# Sequence changes in a minibinder against HypA

The target is the hydrogenase maturation factor HypA from Bacillaceae.

Target sequence: MHEMALMGEIVHLIEQDARSKEMKQVKKVELLVGTLSNVLPDALQFAFDVYKVQADNCLTADAELVIHMERARAICAICGKEYEPATKITQCPTCLLPSGNIVAGETFRILAYEGSLTT

Starting binder: MPRYQLTVTVRALGDGDEELVRTREVRPDGPVIEKRFRDSASDALVSVTVAFDDDGNARVIDVEVEPADDSDLEYEVEAEIRRIN

Computed backbone of the complex, before any changes:
Amino acid sequence: MHEMALMGEIVHLIEQDARSKEMKQVKKVELLVGTLSNVLPDALQFAFDVYKVQADNCLTADAELVIHMERARAICAICGKEYEPATKITQCPTCLLPSGNIVAGETFRILAYEGSLTT
Amino acid sequence: MPRYQLTVTVRALGDGDEELVRTREVRPDGPVIEKRFRDSASDALVSVTVAFDDDGNARVIDVEVEPADDSDLEYEVEAEIRRIN
Repeated sequence: MHEMALMGEIVHLIEQDARSKEMKQVKKVELLVGTLSNVLPDALQFAFDVYKVQADNCLTADAELVIHMERARAICAICGKEYEPATKITQCPTCLLPSGNIVAGETFRILAYEGSLTT
Repeated sequence: MPRYQLTVTVRALGDGDEELVRTREVRPDGPVIEKRFRDSASDALVSVTVAFDDDGNARVIDVEVEPADDSDLEYEVEAEIRRIN
């Protein structure tokens, strides 16, 4: 599953960063996911739940995943109208031409994470 | 485009307090920006203000904590920002 591989990379990156900060347990992960990123939020959640019950990573069994959705935006190169495209193949609603440039909605990244120190 | 990592450690000084470290990527939207978050252990609202100079240096210039309720707890908050690219 595409999202399982993505989550594996996310967990690996967080684990390396957390180790450099002497964190022992990661309790919360926040992702920014664009609506045009070709990433399914429910599949990401499933993948996270699978990883957090494994004994060999930094996630606690009660760790929380928060997915923040980034709304898509396009700007027409002809008339300058800003609109929310449904797909990357987009048409300006005013000009009725494929003149829109995607300016938001393709993001997929770690926004933040939170962990505890050993005490 | 320059990217930065903001790391904030929060500890409410009191009975049973947990110390949490929050890490996030920050990109300068202006010469001074504010990042706010709710600390998961204490439920306090933390605000961190970061300033950027023309050379791409970043520094924390203010940290404010709003307690979750009428708590009189003291807080220890440390914030660090570093460039990552």

All structures and statements about binding here come from computation, not from experimental measurement.

## Step 1: E19S and R24K

Together, E19S and R24K were predicted to weaken binding greatly. Both lay on the binder's second strand, which paired with a target strand. Ser19 still touched the target's Leu117, but Lys24 kept only Ala112, whereas arginine had also reached Leu111. The starting design remained the baseline.

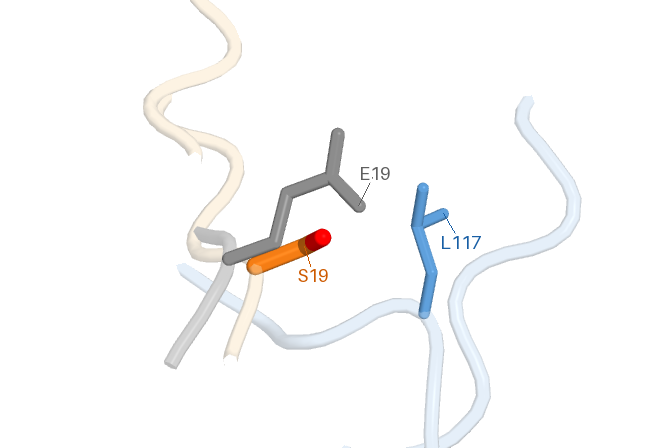
E19S beside the target's Leu117, with the old side chain gray, the new one orange and target residues blue. Dashes in these pictures mark polar contacts in a single prediction; a bond that most other predictions lack is treated as absent in the text.

## Step 2: E25D

The predicted effect of E25D was strongly negative. Glu25, further along that strand, had only grazed the target's Arg109 and Leu111, and the variant could not be placed reliably. Such marginal contacts did not explain the size of the loss.

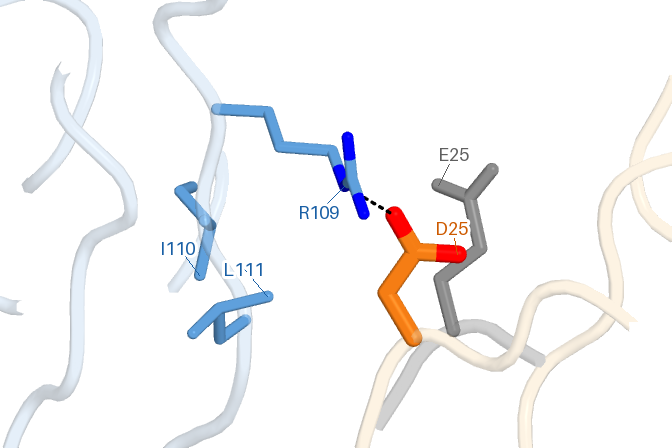
E25D with the target's Arg109, Ile110 and Leu111.

## Step 3: E19S

Alone, E19S was predicted to be deleterious. Contact with the target's Leu117 survived, but the binder's Leu20 left Ser116, and its Ser40 lost a hydrogen bond to Glu114. The penalty was smaller than in step 1, suggesting that R24K had added to that loss.

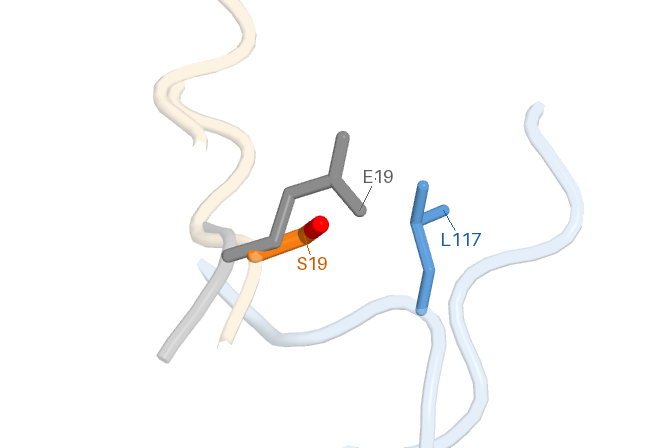
E19S next to the target's Leu117.

## Step 4: R11K and L20N

R11K with L20N was predicted to strengthen binding, and both entered the baseline. Position 11, on the first strand, had no stable target contact before or after. Leu20 had rested against the target's Glu114 and Ser116, whereas Asn20 hydrogen-bonded to Lys27 and Glu114. An amide plausibly suited these charged neighbors better, although neither change was tested alone.

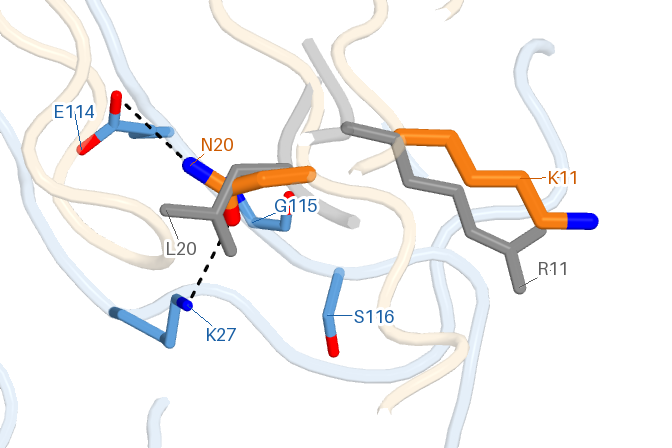
L20N and R11K, with the target's Lys27, Glu114, Gly115 and Ser116.

## Step 5: R22M

R22M was predicted to weaken binding. Arg22, midway along the second strand, had formed a salt bridge with the target's Glu30 and leaned against Glu114. Methionine preserved only the packing. The binder's Arg24 took over Glu30 and its Arg82 paired with Asp17, apparently without making up the difference.

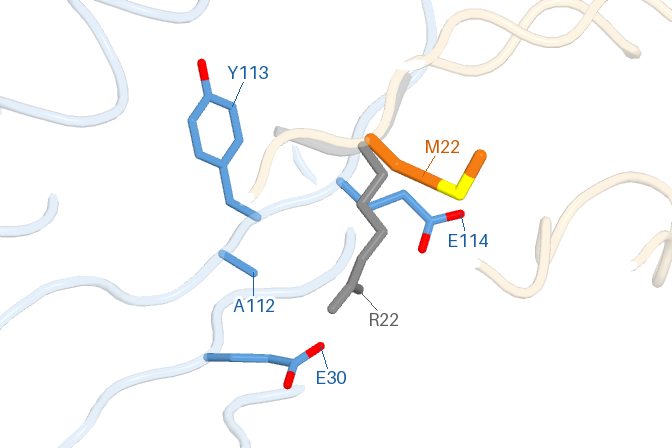
R22M with the target's Glu30, Ala112, Tyr113 and Glu114.

## Step 6: E25D

On the current baseline, E25D was predicted to be beneficial and was carried forward. By now Glu25 had a salt bridge to the target's Arg109 and a backbone hydrogen bond to Leu111. The shorter aspartate retained both and also settled against Leu111. The contrast with step 2 suggested that shortening helped only once this end of the strand was engaged.

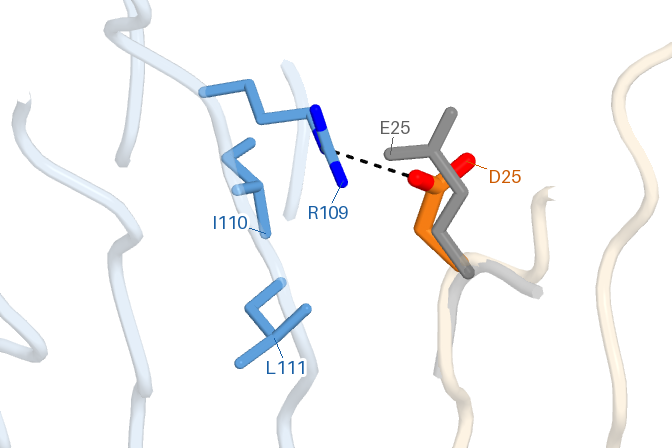
E25D alongside the target's Arg109, Ile110 and Leu111.

## Step 7: Q5G and N20W

Combining Q5G and N20W had a negative predicted effect. Glycine removed the first strand's hydrogen bonds to Asp17 and Lys21 on a target helix. Trp20 spread over the target's Lys27 and Glu114 through Ser116, keeping the hydrogen bond to Glu114 but not to Lys27. The added surface may not have repaid the lost polar contacts, though either change could have been responsible.

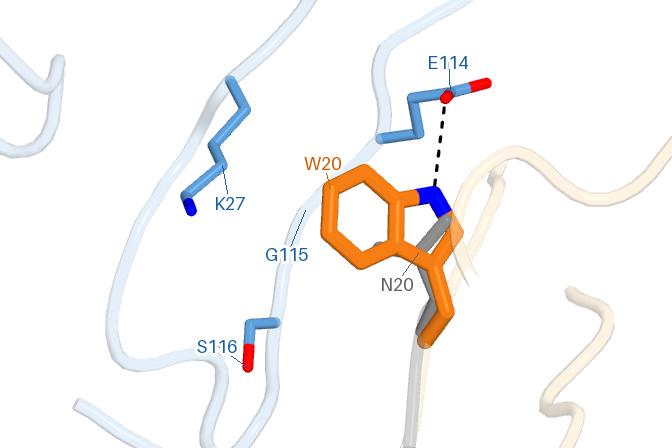
N20W with the target's Lys27, Glu114, Gly115 and Ser116.

## Step 8: F37Y

F37Y was predicted to be neutral and was not kept. Phe37, on the third strand, had just brushed the target's Glu114, and tyrosine's extra hydroxyl found no lasting partner on the target.

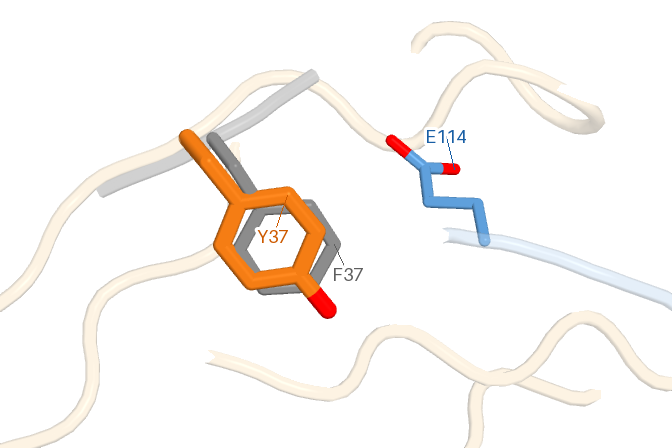
F37Y near the target's Glu114.

## Step 9: R22E

R22E was predicted to weaken binding severely. In this baseline, Arg22 formed salt bridges with both Glu30 and Glu114 of the target. The variant had no dependable binding mode, probably because it brought a negative charge to an already acidic site.

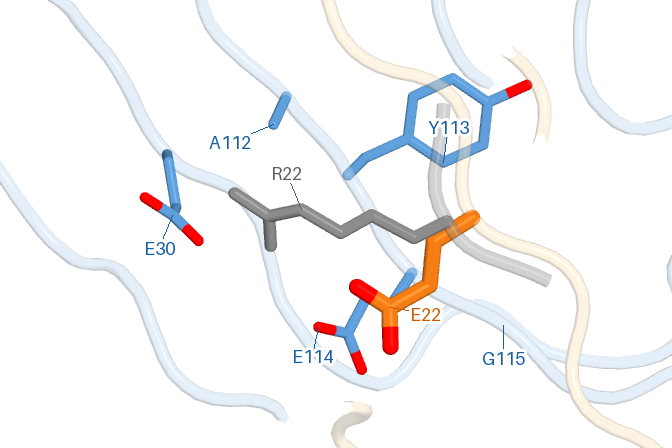
R22E laid onto the baseline's pose, with the target's Glu30 and Ala112 through Gly115.

## Step 10: T23Q and R24F

The predicted effect of T23Q with R24F was neutral, so the baseline stood. Gln23 kept threonine's backbone hydrogen bond and packing with the target's Tyr113 and additionally reached Lys21. Phe24 held Ala112 but lost Leu111. A gain and a loss may have cancelled, or both may have mattered little.

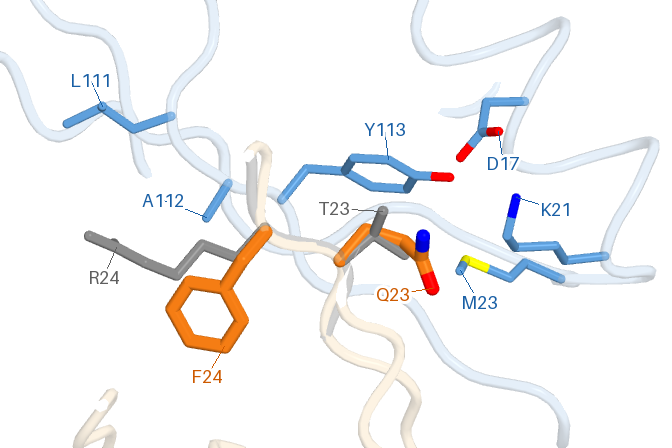
T23Q and R24F, with target residues including Lys21, Leu111, Ala112 and Tyr113.

## Step 11: E19M and T23F

E19M plus T23F was predicted to be highly deleterious. Glu19 and Thr23 had made backbone hydrogen bonds to the target's Leu117 and Tyr113, respectively, and the variant's position was too uncertain to assign contacts. A bulky ring at 23 might have crowded the strand pairing, but methionine could also have contributed.

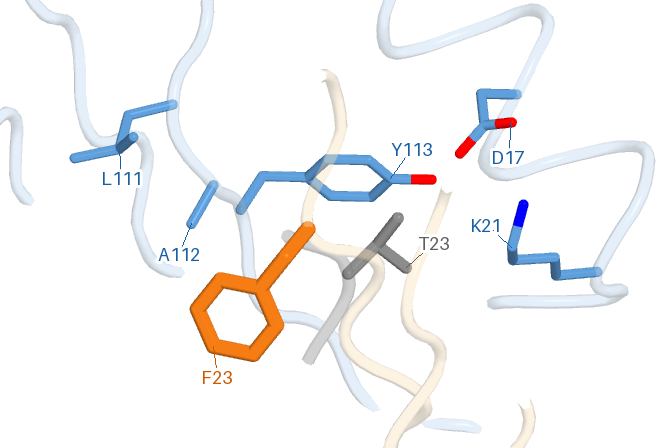
T23F laid onto the baseline's pose, with target residues including Asp17, Lys21 and Tyr113.

## Step 12: E19V and R22L

For E19V with R22L, the predicted effect was strongly negative. Val19 touched the target's Met23 and Leu117, and its backbone bonded to Gly115 instead of Leu117. Leu22 lost arginine's salt bridges and only skimmed Leu111 and Ala112. Val19 had assumed the contacts of the binder's Val21, suggesting that the strand had slipped by two residues.

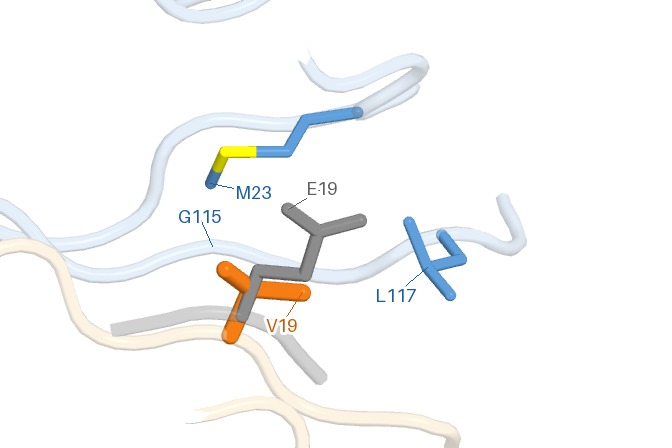
E19V, with the old binder laid onto the new pose, beside the target's Met23, Gly115 and Leu117.

## Step 13: E19D and R22K

Despite conserving charge, E19D and R22K were predicted to weaken binding sharply. Asp19 still touched the target's Leu117 but lost the backbone hydrogen bond, while Lys22 bridged to Glu30 and no longer to Glu114. Side-chain length and shape seemed to matter as well as charge.

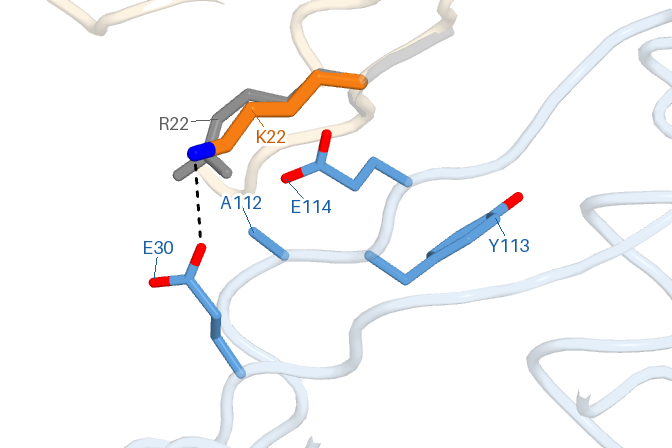
R22K with the target's Glu30, Ala112, Tyr113 and Glu114.

## Step 14: T9S

T9S was predicted to leave binding essentially unchanged and was not retained. Thr9, on the first strand, had made glancing contact with the target's Leu117, which serine did not maintain. The binder's Glu19 and Ser40 also lost backbone hydrogen bonds while Thr23 reached Lys21, with no evident net cost.

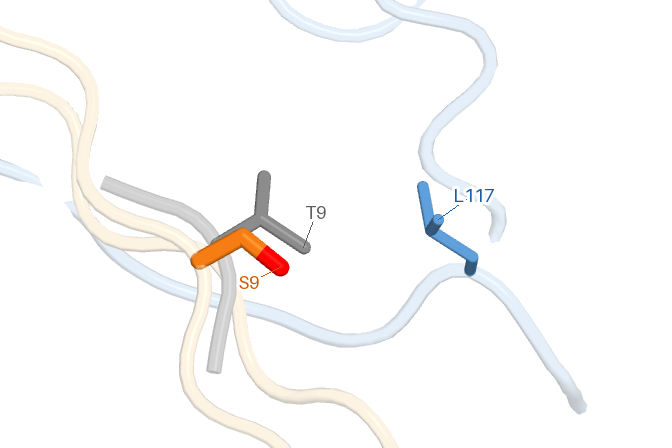
T9S near the target's Leu117.

## Step 15: R22K

R22K by itself was predicted to be strongly deleterious. Lysine reproduced the salt bridges to the target's Glu30 and Glu114, and the only contact lost was between the binder's Arg24 and Leu111. This hardly accounted for the drop, although arginine's broad guanidinium group may have engaged the carboxylates better than a single amine.

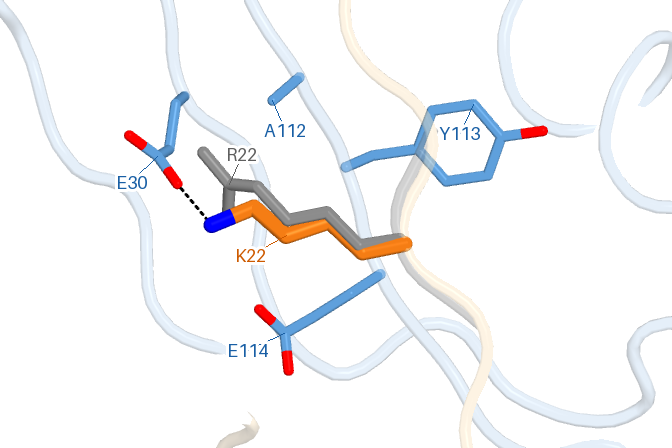
R22K facing the target's Glu30 and Glu114, with Ala112 and Tyr113.

## Step 16: R22H and S40K

R22H with S40K had a large negative predicted effect. His22 made no persistent target contact. Ser40, in a loop, had hydrogen-bonded to the target's Glu114, but Lys40 merely grazed Leu32. The binder shifted and its Gln5 lost Asp17, plausibly because both changes released Glu114.

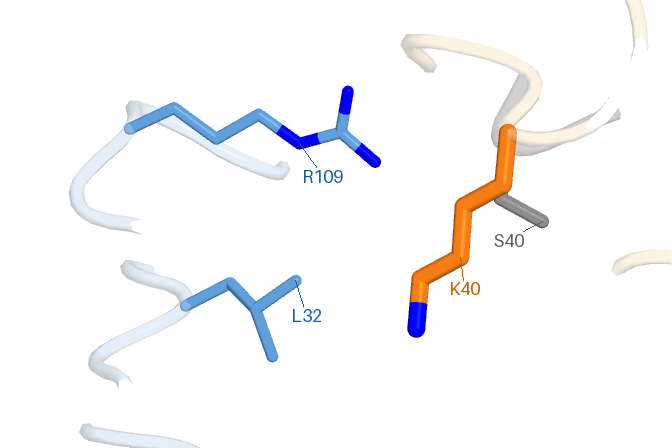
S40K, with the old binder laid onto the new pose, near the target's Leu32 and Arg109.

## Step 17: T23V

T23V was predicted to strengthen binding and became the baseline. Valine preserved the backbone hydrogen bond and packing with the target's Tyr113 and added contact with Lys21. Other variants had reached Lys21 without a net gain, so the benefit probably also reflected a methyl replacing threonine's hydroxyl between the aromatic ring and lysine's aliphatic stem.

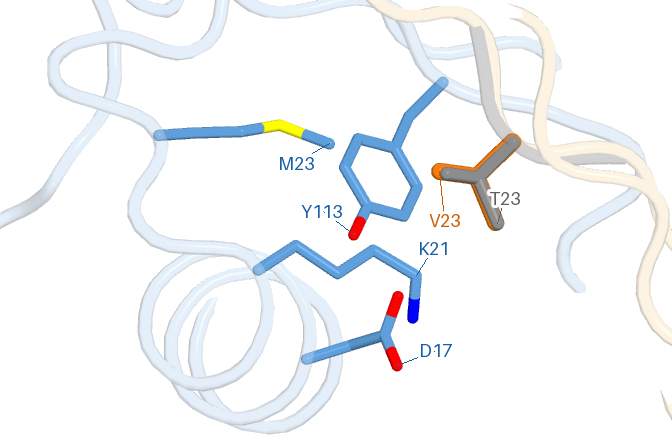
T23V with the target's Asp17, Lys21, Met23 and Tyr113.

## The final design

The best design carried R11K, L20N, T23V and E25D. It was predicted to bind far better than the starting design, with a confidently modelled interface.

Final binder: MPRYQLTVTVKALGDGDEENVRVRDVRPDGPVIEKRFRDSASDALVSVTVAFDDDGNARVIDVEVEPADDSDLEYEVEAEIRRIN

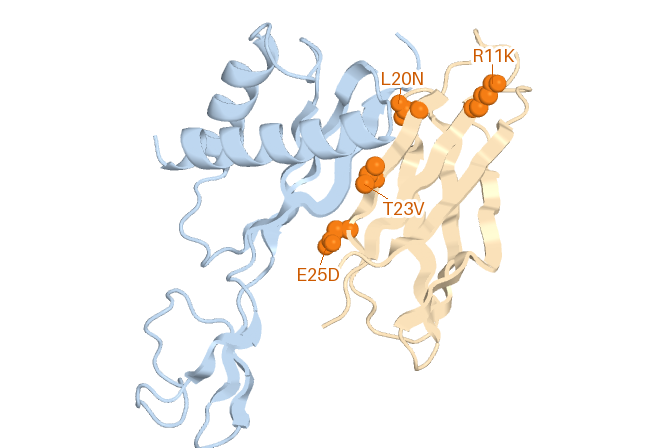
The final complex, with the target pale blue, the binder pale orange and side chains that differ from the start as orange spheres.

## What HypA wants from a binder

The predictions favored a strand, binder residues 19 to 25, paired with the target's Leu111 to Leu117 through backbone hydrogen bonds from positions 19, 21, 23 and 25. On one face, compact hydrophobic residues fitted: Val21 against the target's Met23 and Leu117, and Val23 against Lys21 and Tyr113. Aspartate at 25 suited the target's Arg109, though only in the background containing Lys11 and Asn20.

On the other face, the clearest preference was for arginine at 22, engaging the target's Glu30 and Glu114. Every replacement tried, even lysine, was predicted to be deleterious. The favored designs also had Asn20 bonding to Lys27 and Glu114, and Arg24 covering Leu111 and Ala112. Beyond the strand, Gln5 bonded to the target's Asp17 and Lys21, and Ser40 to Glu114, although these were only changed in pairs.

The predictions argued against replacing Glu19, against an acidic or uncharged residue at 22 and, more tentatively, against bulky aromatics at 20 and 23. Conservative changes at the peripheral positions 9 and 37 made little predicted difference.